# Substitutions in a minibinder against a Winogradskyella glycosyltransferase-like protein

A surface that mixes aromatic rings with long, positively charged side chains poses a chemical problem: a binder must cover the nonpolar groups without leaving charges or backbone amides buried and unpaired. The target here, a glycosyltransferase 2-like domain-containing protein from Winogradskyella, presented such a surface.

Target sequence: MKLGIIIIFRNNADKIDIEAISKSLKSVSDLVLCVVDNQSKDDTLEKLKEVRENSSNVEVVEIKKHSTLEAAKKAGARFMFNTYNLKHLGFIDVNAIEKNTLDVNNVIELVCQSQGSIIDFDKELKRETQVRQTFFKSIFSVLDFLKQNHLNNSSDTTFLSTT

Starting minibinder, 65 residues: NSSADYSIQIQFFSKNSDGEYVLVIEVRDIETDTKVGSVPVKSKDFDDLVDLVDDEFEKLSKLLQ

Predicted structure:
Amino acid sequence: MKLGIIIIFRNNADKIDIEAISKSLKSVSDLVLCVVDNQSKDDTLEKLKEVRENSSNVEVVEIKKHSTLEAAKKAGARFMFNTYNLKHLGFIDVNAIEKNTLDVNNVIELVCQSQGSIIDFDKELKRETQVRQTFFKSIFSVLDFLKQNHLNNSSDTTFLSTT
Amino acid sequence: NSSADYSIQIQFFSKNSDGEYVLVIEVRDIETDTKVGSVPVKSKDFDDLVDLVDDEFEKLSKLLQ
């Protein structure tokens, strides 16, 4: 069973901790990240290429013309479905993560540690979402996973460190 | 239990030897966990595949209410 996550970046160089991301990816073998650079004007793409150099399970997609979030997600999906046999594909919009006061490095670490729970979320979402289904709606939001688990586990916000 | 008790999901995605994108849309009865039907979708063009999948989801959604 293989999980893919599309991560969409635009001008996030100051938020990328190459060493933290590479460390998180060291312990996983059934996860592939597709990091999409949506025509960043800072060092984002250069940092993403360094992450790829450190990790065999990272793919880089470069969009040379600024595109909408949906077009960037589509570019990542096209690459991932062309390259892998995927059963589960999710996405992260880094700028949405930042608007929700979350750190993309910690979100990636959580994804690496919680693959089973994320896969279960996707399975349950597909079981419950039968109206307005589209190809791209079958690509789940990791942010939605985080919000649902935070709300359902309303006691402590340290769920990232709990098993 | 008269609500929509079916799931509509992509079962797998692959490419065939002719370079076509191939996937199967599966309809399952949620209560019995049994396959009710499956619909293969294929195209050499990814954008066309997405449109075909969306059309098929729409047709299946109407059939299942």
């Amino acid at each position: 069973m293989k999980l893919g996550i599309i991560i969409i970046f635009r001008n996030n160089a100051d938020k990328i901790d190459i060493e933290a991301i590479s460390k998180s990816l060291k312990s996983v073998s059934d996860l592939v990240l597709c990091v999409v650079d949506n025509q960043s004007k800072d060092d984002t793409l250069e940092k993403l290429k360094e992450v790829r150099e450190n990790s065999s399970n990272v793919e880089v997609v470069e969009i040379k013309k600024h595109s909408t979030l949906e077009a960037a997600k589509k570019a990542g999906a096209r690459f991932m479905f062309n390259t892998y046999n995927l059963k589960h594909l999710g996405f992260i919009d880094v700028n949405a993560i930042e608007k929700n006061t979350l750190d993309v490095n910690n979100v990636i670490e959580l994804v690496c540690q919680s693959q089973g729970s994320i896969i279960d979320f996707d399975k349950e979402l597909k079981r419950e979402t039968q109206v307005r289904q589209t190809f791209f709606k079958s690509i789940f939001s990791v942010l939605d996973f985080l919000k649902q688990n935070h709300l359902n586990n309303s006691s402590d916000t340290t769920f990232l460190s709990t098993t | 239990n008269s609500s929509a008790d079916y799931s509509i999901q992509i079962q797998f995605f692959s490419k065939n030897s002719d370079g076509e994108y191939v996937l199967v849309i599966e309809v399952r009865d949620i209560e019995t966990d049994t396959k009710v039907g499956s619909v293969p979708v294929k195209s050499k063009d990814f954008d066309d595949l997405v449109d075909l999948v969306d059309d098929e989801f729409e047709k299946l959604s109407k059939l299942l209410q």

All structures and binding changes were computed from predicted interfaces, and none was measured. Each variant was compared with its parent, the best design up to that point. Substitutions were always in the binder.

## 1. Phe13 to Lys and Phe57 to Met

Phe13 in the first strand became Lys, and Phe57 in the helix became Met. The starting design had no reliable placement on the target, so its residues had no assignable contacts. The pair was predicted to be about neutral for binding, and the parent was kept. Removing both rings left the placement unresolved.

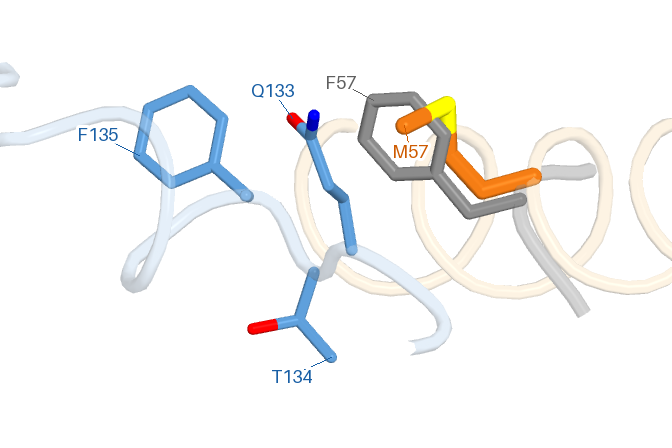
Phe57 to Met near target Gln133, Thr134 and Phe135, with the old side chain gray, the new one orange and target residues blue. In every panel, a dashed line is a polar contact in that particular model; the discussion ignores those that don't recur across predictions.

## 2. Phe13 to Trp and Phe46 to Leu

Phe13 to Trp enlarged a ring on the first strand, while Phe46 to Leu removed one from the helix. Incorporating both was predicted to reduce affinity. The variant also lacked a dependable pose, so contacts could not explain the loss.

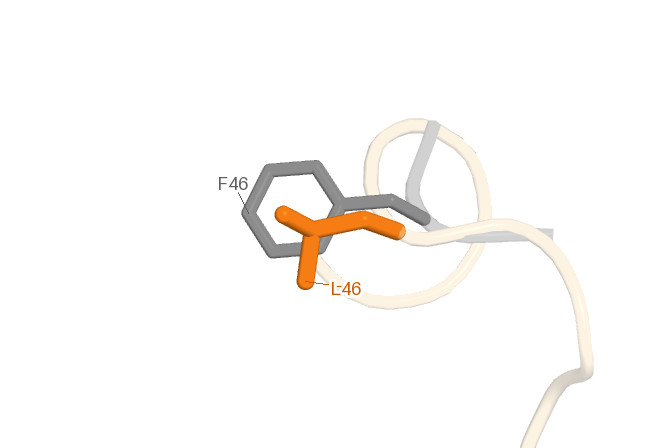
Phe46 to Leu, with the parent overlaid on the variant's pose.

## 3. Phe13 to Leu and Phe46 to Asp

Phe13 to Leu kept the strand position nonpolar, and Phe46 to Asp put a short acid on the helix. All told, the variant was expected to bind more weakly. Its placement was uncertain, though aspartate's poor fit to helices may have contributed.

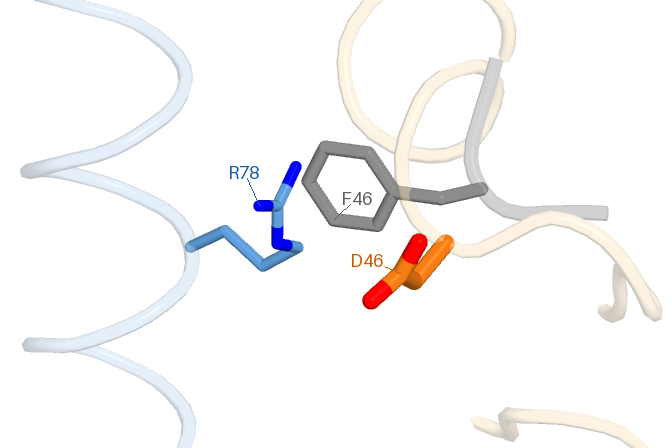
Phe46 to Asp near target Arg78, with the parent overlaid on the variant's pose.

## 4. Tyr21 to Ile and Phe46 to Ala

Tyr21 to Ile in the second strand and Phe46 to Ala in the helix replaced two aromatic side chains with smaller aliphatic ones. These changes decreased the binder's computed affinity. Lost aromatic surface was a possible cause, but no trustworthy pose supported that reading.

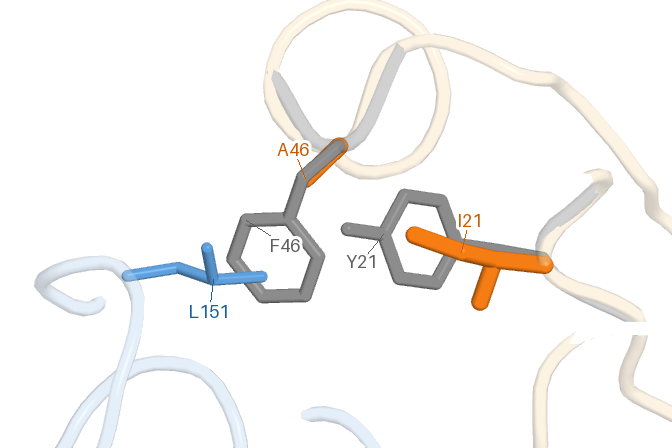
Phe46 to Ala and Tyr21 to Ile with target Leu151, the parent overlaid on the variant's pose.

## 5. Gln9 to Tyr and Lys15 to Leu

Gln9 to Tyr in the first strand and Lys15 to Leu in the following loop made two polar positions more hydrophobic. The result was a predicted downgrade to binding. The added nonpolar surface did not settle the binder on the target, and the cause remained unclear.

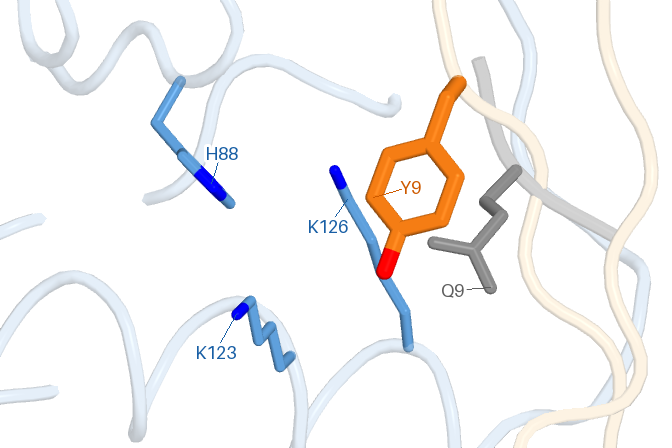
Gln9 to Tyr near target His88, Lys123 and Lys126.

## 6. Val53 to Lys and Phe57 to Leu

Val53 to Lys and Phe57 to Leu altered neighbouring turns of the helix. Incorporating them reduced the modelled affinity. A charge on a nonpolar helix face may have been unfavorable, although the docking was too uncertain to show this.

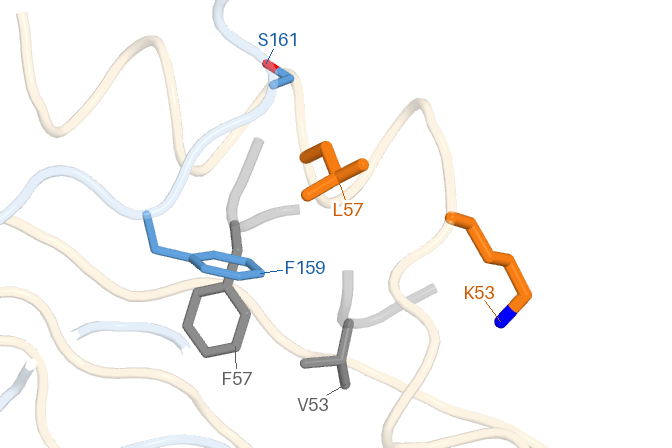
Phe57 to Leu and Val53 to Lys with target Phe159 and Ser161, the parent overlaid on the variant's pose.

## 7. Phe46 to Glu and Val50 to Met

Phe46 to Glu introduced an acid into the helix, and Val50 to Met placed a longer, flexible side chain one turn along. Overall, the variant was predicted to bind less strongly. No credible interface emerged to account for the decline.

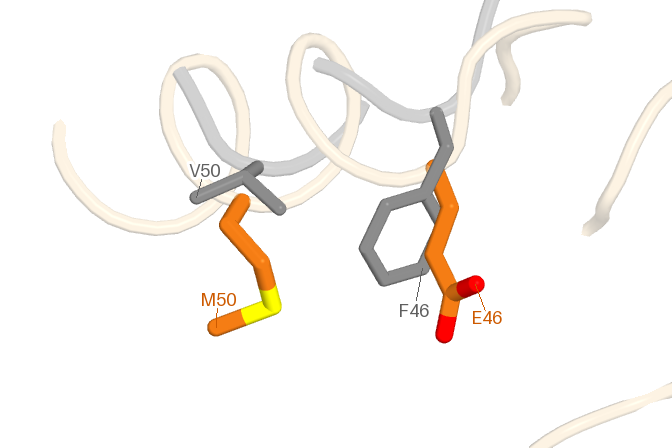
Phe46 to Glu and Val50 to Met, with the parent overlaid on the variant's pose.

## 8. Ser7 to Thr and Phe46 to Leu

Ser7 to Thr added a methyl group in the first strand, alongside Phe46 to Leu in the helix. The pair decreased predicted affinity, and the pose stayed doubtful. Every variant lacking Phe46 had so far fared worse, suggesting that its ring mattered, though it was never replaced alone.

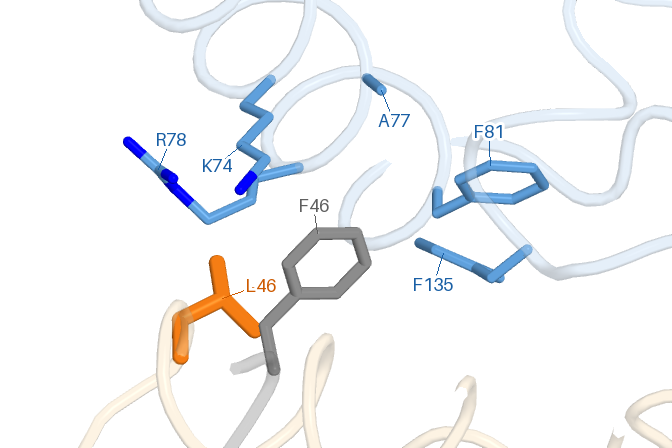
Phe46 to Leu near target Lys74, Ala77, Arg78, Phe81 and Phe135.

## 9. Asn1 to Ser and Ser14 to Lys

Asn1 to Ser changed the amino terminus, and Ser14 to Lys lengthened a loop residue just beyond the first strand. Neither old residue had assignable contacts. Together they amounted to a large predicted upgrade to binding, and the variant became the parent.

The binder now adopted a well-defined pose. Lys14 lay against target Thr83 and Tyr84, and its backbone hydrogen-bonded to the backbone of target Tyr84 and to target Asn85. Ser1 made no lasting contact, so Lys14 was the likelier contributor. Its long aliphatic stem may have supplied packing that helped align the two backbones.

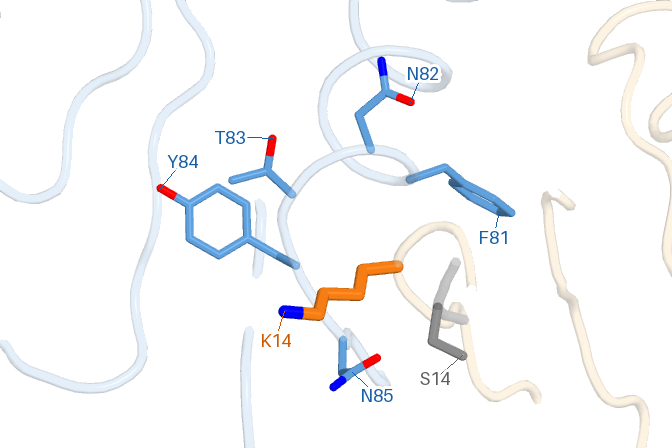
Ser14 to Lys beside target Phe81 through Asn85, with the previous design overlaid on the variant's pose.

## 10. Lys14 to Ile and Phe46 to Tyr

Lys14 to Ile altered the loop contact with target Thr83, Tyr84 and Asn85. Phe46 to Tyr added a hydroxyl to a ring nestled among target Lys74, Ala77, Arg78, Phe81 and Phe135. Incorporating both sharply reduced predicted affinity, and the defined pose was lost. Branched isoleucine may have distorted the loop, or the hydroxyl may have been costly to bury.

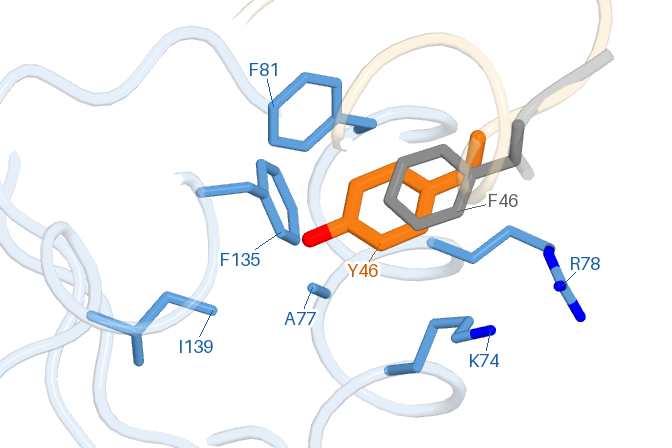
Phe46 to Tyr overlaid on the parent's pose, among target Lys74, Ala77, Arg78, Phe81, Phe135 and Ile139.

## 11. Ile8 to Val and Phe12 to Leu

Ile8 to Val and Phe12 to Leu shrank two first-strand residues. Ile8 had grazed target Lys126 and Gln133, while Phe12 had packed against target Phe81, Leu86, Lys87 and Leu89. All told, the variant was predicted to bind more weakly.

Leu12 retained packing with target Phe81 and Leu86 and the backbone bond to the latter, but lost Lys87 and Leu89. Val8 only brushed target Lys126, against which binder Ile10 no longer packed. Thinner packing along the strand probably explained the decline.

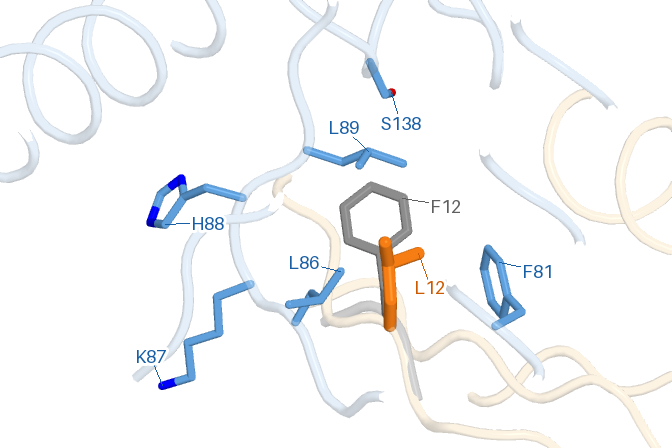
Phe12 to Leu near target Phe81, Leu86, Lys87 and Leu89.

## 12. Val50 to Tyr and Asp54 to Tyr

Val50 to Tyr and Asp54 to Tyr put two large rings on the helix. Val50 had rested on target Phe135, while Asp54 had contacted target Thr134 and hydrogen-bonded to the Phe135 backbone. The changes greatly decreased computed affinity and left no reliable pose. Crowding of this target loop and loss of the carboxylate's hydrogen bond were both plausible causes.

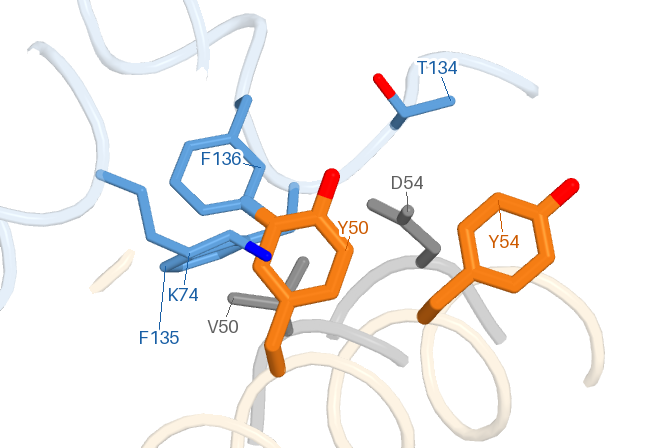
Asp54 to Tyr and Val50 to Tyr near target Lys74, Thr134, Phe135 and Phe136.

## 13. Phe12 to Ile and Ile30 to Lys

Phe12 to Ile changed the strand residue facing target Phe81, Leu86, Lys87 and Leu89. Ile30 to Lys changed a loop residue that had only skimmed target Arg127. The pair was a large upgrade to predicted binding, and both substitutions were carried forward in the new parent.

Ile12 kept target Phe81, Leu86 and, unlike leucine, Leu89, along with the backbone bond to Leu86. Its branching near the backbone may also have suited the strand. Lys30 packed against target Arg127, with hydrogen bonds involving each residue's backbone, which could explain why two like charges were tolerated. Elsewhere, binder Tyr21 gained a hydrogen bond to target Arg78 and packing with Asn82, while binder Leu23 lost target Phe135. Neither substitution could be credited alone.

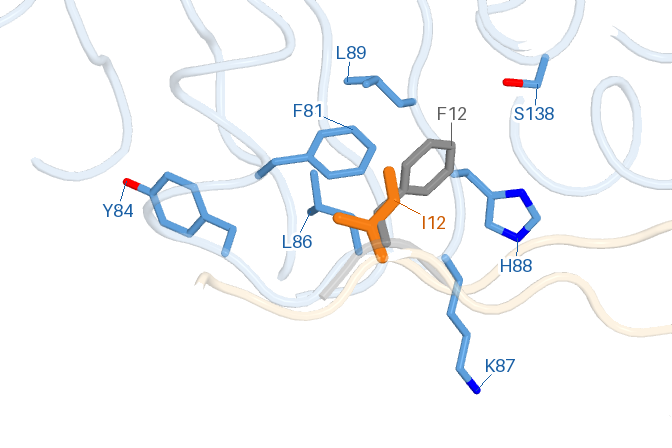
Phe12 to Ile near target Phe81, Tyr84, Leu86, Lys87 and Leu89.

## 14. Ser7 to Phe and Ile10 to Leu

Ser7 to Phe and Ile10 to Leu both lay in the first strand. Ser7 had sat against target Arg127, and Ile10 had lightly touched target Lys87, Lys126 and Ser138. Incorporating them left predicted affinity about the same, and the parent was retained. Phe7 still met target Arg127, Leu10 packed against target Lys126, and binder Lys15 gained a backbone bond with target Asn82. These contacts brought no evident net benefit.

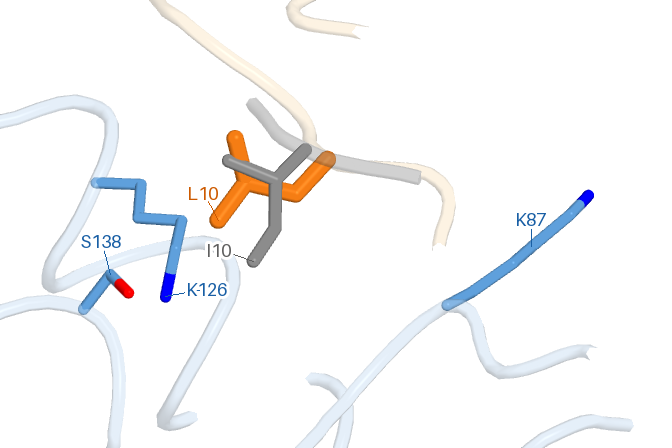
Ile10 to Leu near target Lys87, Lys126 and Ser138.

## 15. Ile8 to Arg and Ser61 to Leu

Ile8 to Arg in the first strand and Ser61 to Leu in the helix replaced residues in marginal contact with target Lys126 and Arg132, respectively. Overall, the variant was expected to bind far more weakly, and its placement became uncertain. The slight original contacts did not explain this, but Arg8 may have been repelled by the basic surface or disturbed the binder's fold.

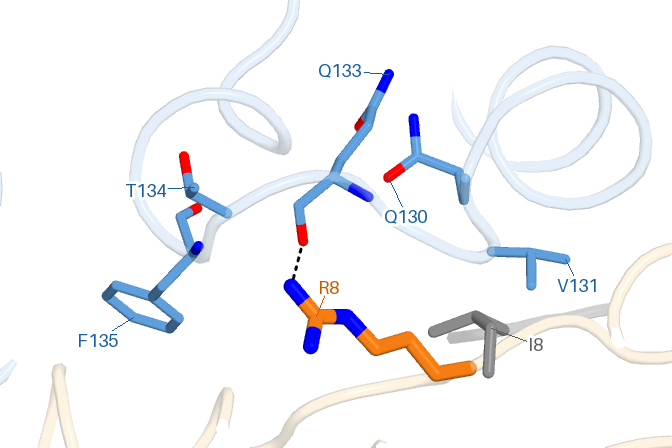
Ile8 to Arg near target Gln130, Val131, Gln133, Thr134 and Phe135.

## 16. Ala4 to Arg and Lys14 to Ser

Ala4 to Arg changed a loop residue that had grazed target Gln130. Lys14 to Ser restored the starting residue opposite target Thr83, Tyr84 and Asn85. These changes greatly decreased the binder's modelled affinity.

Arg4 found no steady partner, and Ser14 only brushed target Phe81 and Asn85. Binder Ile12 lost its packing with target Phe81 and Leu86 and its backbone bond. Binder Phe13 met those residues instead, and binder Ile10 reached target Phe135. The strand appeared to have slipped, consistent with Lys14 holding it in register.

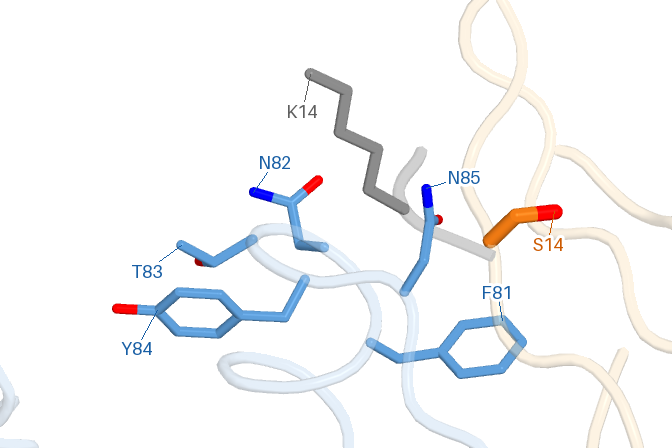
Lys14 to Ser beside target Phe81 through Asn85.

## 17. Phe46 to Ile and Val50 to Ile

Phe46 to Ile and Val50 to Ile altered two helix residues that shared target Phe135, with Phe46 also covering the target helix from Lys74 to Phe81. The pair was a large predicted downgrade to binding, with no dependable pose. Hydrophobicity alone seemed insufficient: isoleucine may have failed to replace the flat ring, or overfilled the valine's space.

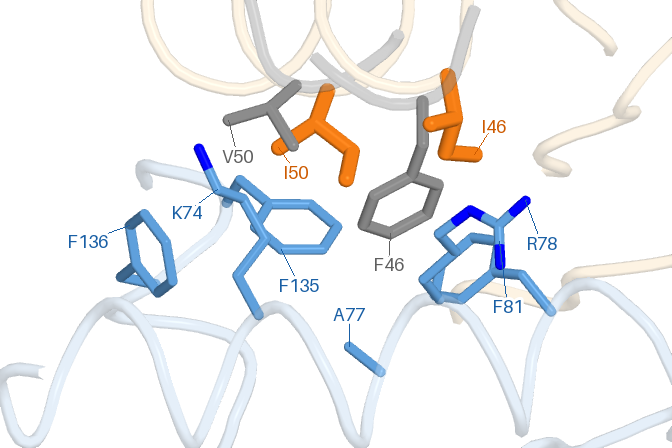
Phe46 to Ile and Val50 to Ile overlaid on the parent's pose, near target Lys74, Ala77, Arg78, Phe81, Phe135 and Phe136.

## 18. Lys30 to Tyr and Val50 to Leu

Lys30 to Tyr replaced the loop residue bonded to target Arg127, and Val50 to Leu enlarged the helix residue on target Phe135. Incorporating both was predicted to reduce affinity greatly.

Tyr30 still lay against target Arg127 but made neither hydrogen bond. Leu50 additionally reached target Lys74 and Phe136, yet binder Phe46 lost target Phe135 and binder Tyr21 lost its bond to target Arg78. The missing hydrogen bonds, or displacement by the larger leucine, may have outweighed the extra packing.

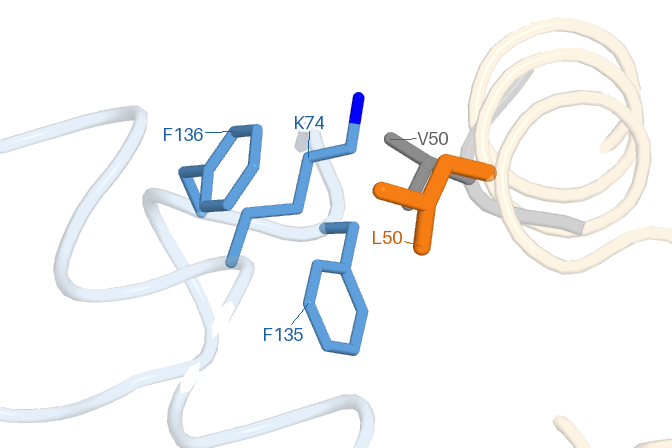
Val50 to Leu near target Lys74, Phe135 and Phe136.

## 19. Ser2 to Asn and Phe13 to Arg

Ser2 to Asn changed a residue near the terminus with no steady contact. Phe13 to Arg changed a strand residue that only skirted target Phe81, Tyr84 and Asn85. All told, the variant was predicted to bind about as well as the parent, which was kept. Asn2 stayed free and Arg13 made the same glancing contacts, suggesting that both positions were peripheral. Binder Ser61 gained a hydrogen bond to the target Val131 backbone without apparent benefit.

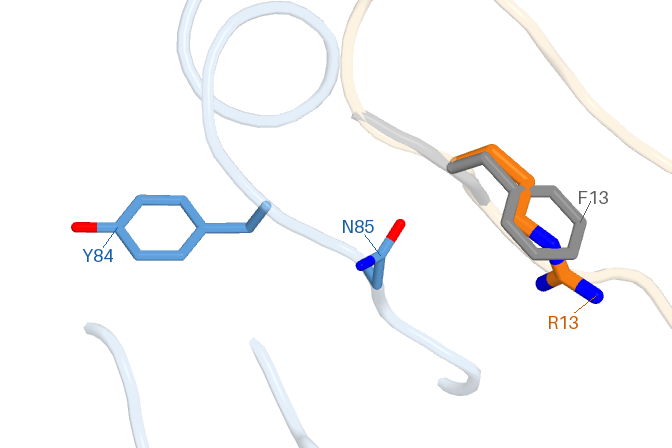
Phe13 to Arg near target Tyr84 and Asn85.

## The resulting design and what the target favored

The best design was variant 13, which carried Asn1 to Ser, Phe12 to Ile, Ser14 to Lys and Ile30 to Lys. Its interface was modelled with confidence, and its predicted binding was far better than that of the starting design.

Final sequence: SSSADYSIQIQIFKKNSDGEYVLVIEVRDKETDTKVGSVPVKSKDFDDLVDLVDDEFEKLSKLLQ

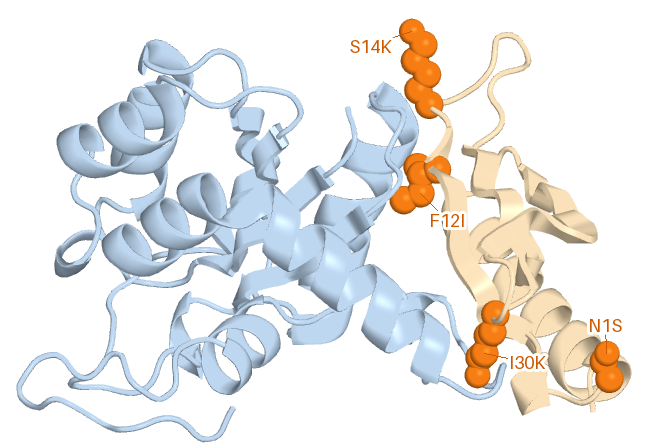
The final complex, with the target pale blue, the binder pale orange and side chains that differ from the start as orange spheres.

Because substitutions came in pairs, preferences at single positions remained inferences. The predictions favored a binder strand and loop paired with the target backbone between Phe81 and Leu86. There, the preferred residues were a long lysine at position 14 and a branched isoleucine at 12 that reached target Leu89. Binder Tyr21 and Lys30 added hydrogen bonds to target Arg78 and Arg127. On the binder helix, the predictions favored a plain phenyl ring at 46 against target Phe81 and Phe135, a compact valine at 50, and an aspartate at 54 bonded to the target backbone. Binder Asp47 supplied a salt bridge to target Lys74.

The predictions disfavored variants that replaced Phe46, enlarged positions 50 or 54, exchanged Lys14 or Lys30, or placed arginine at 8 or leucine at 12. Positions 2, 7, 10 and 13 tolerated some change. Across the series, preserving backbone hydrogen bonds and closely fitted nonpolar contacts appeared to matter more than adding hydrophobic bulk.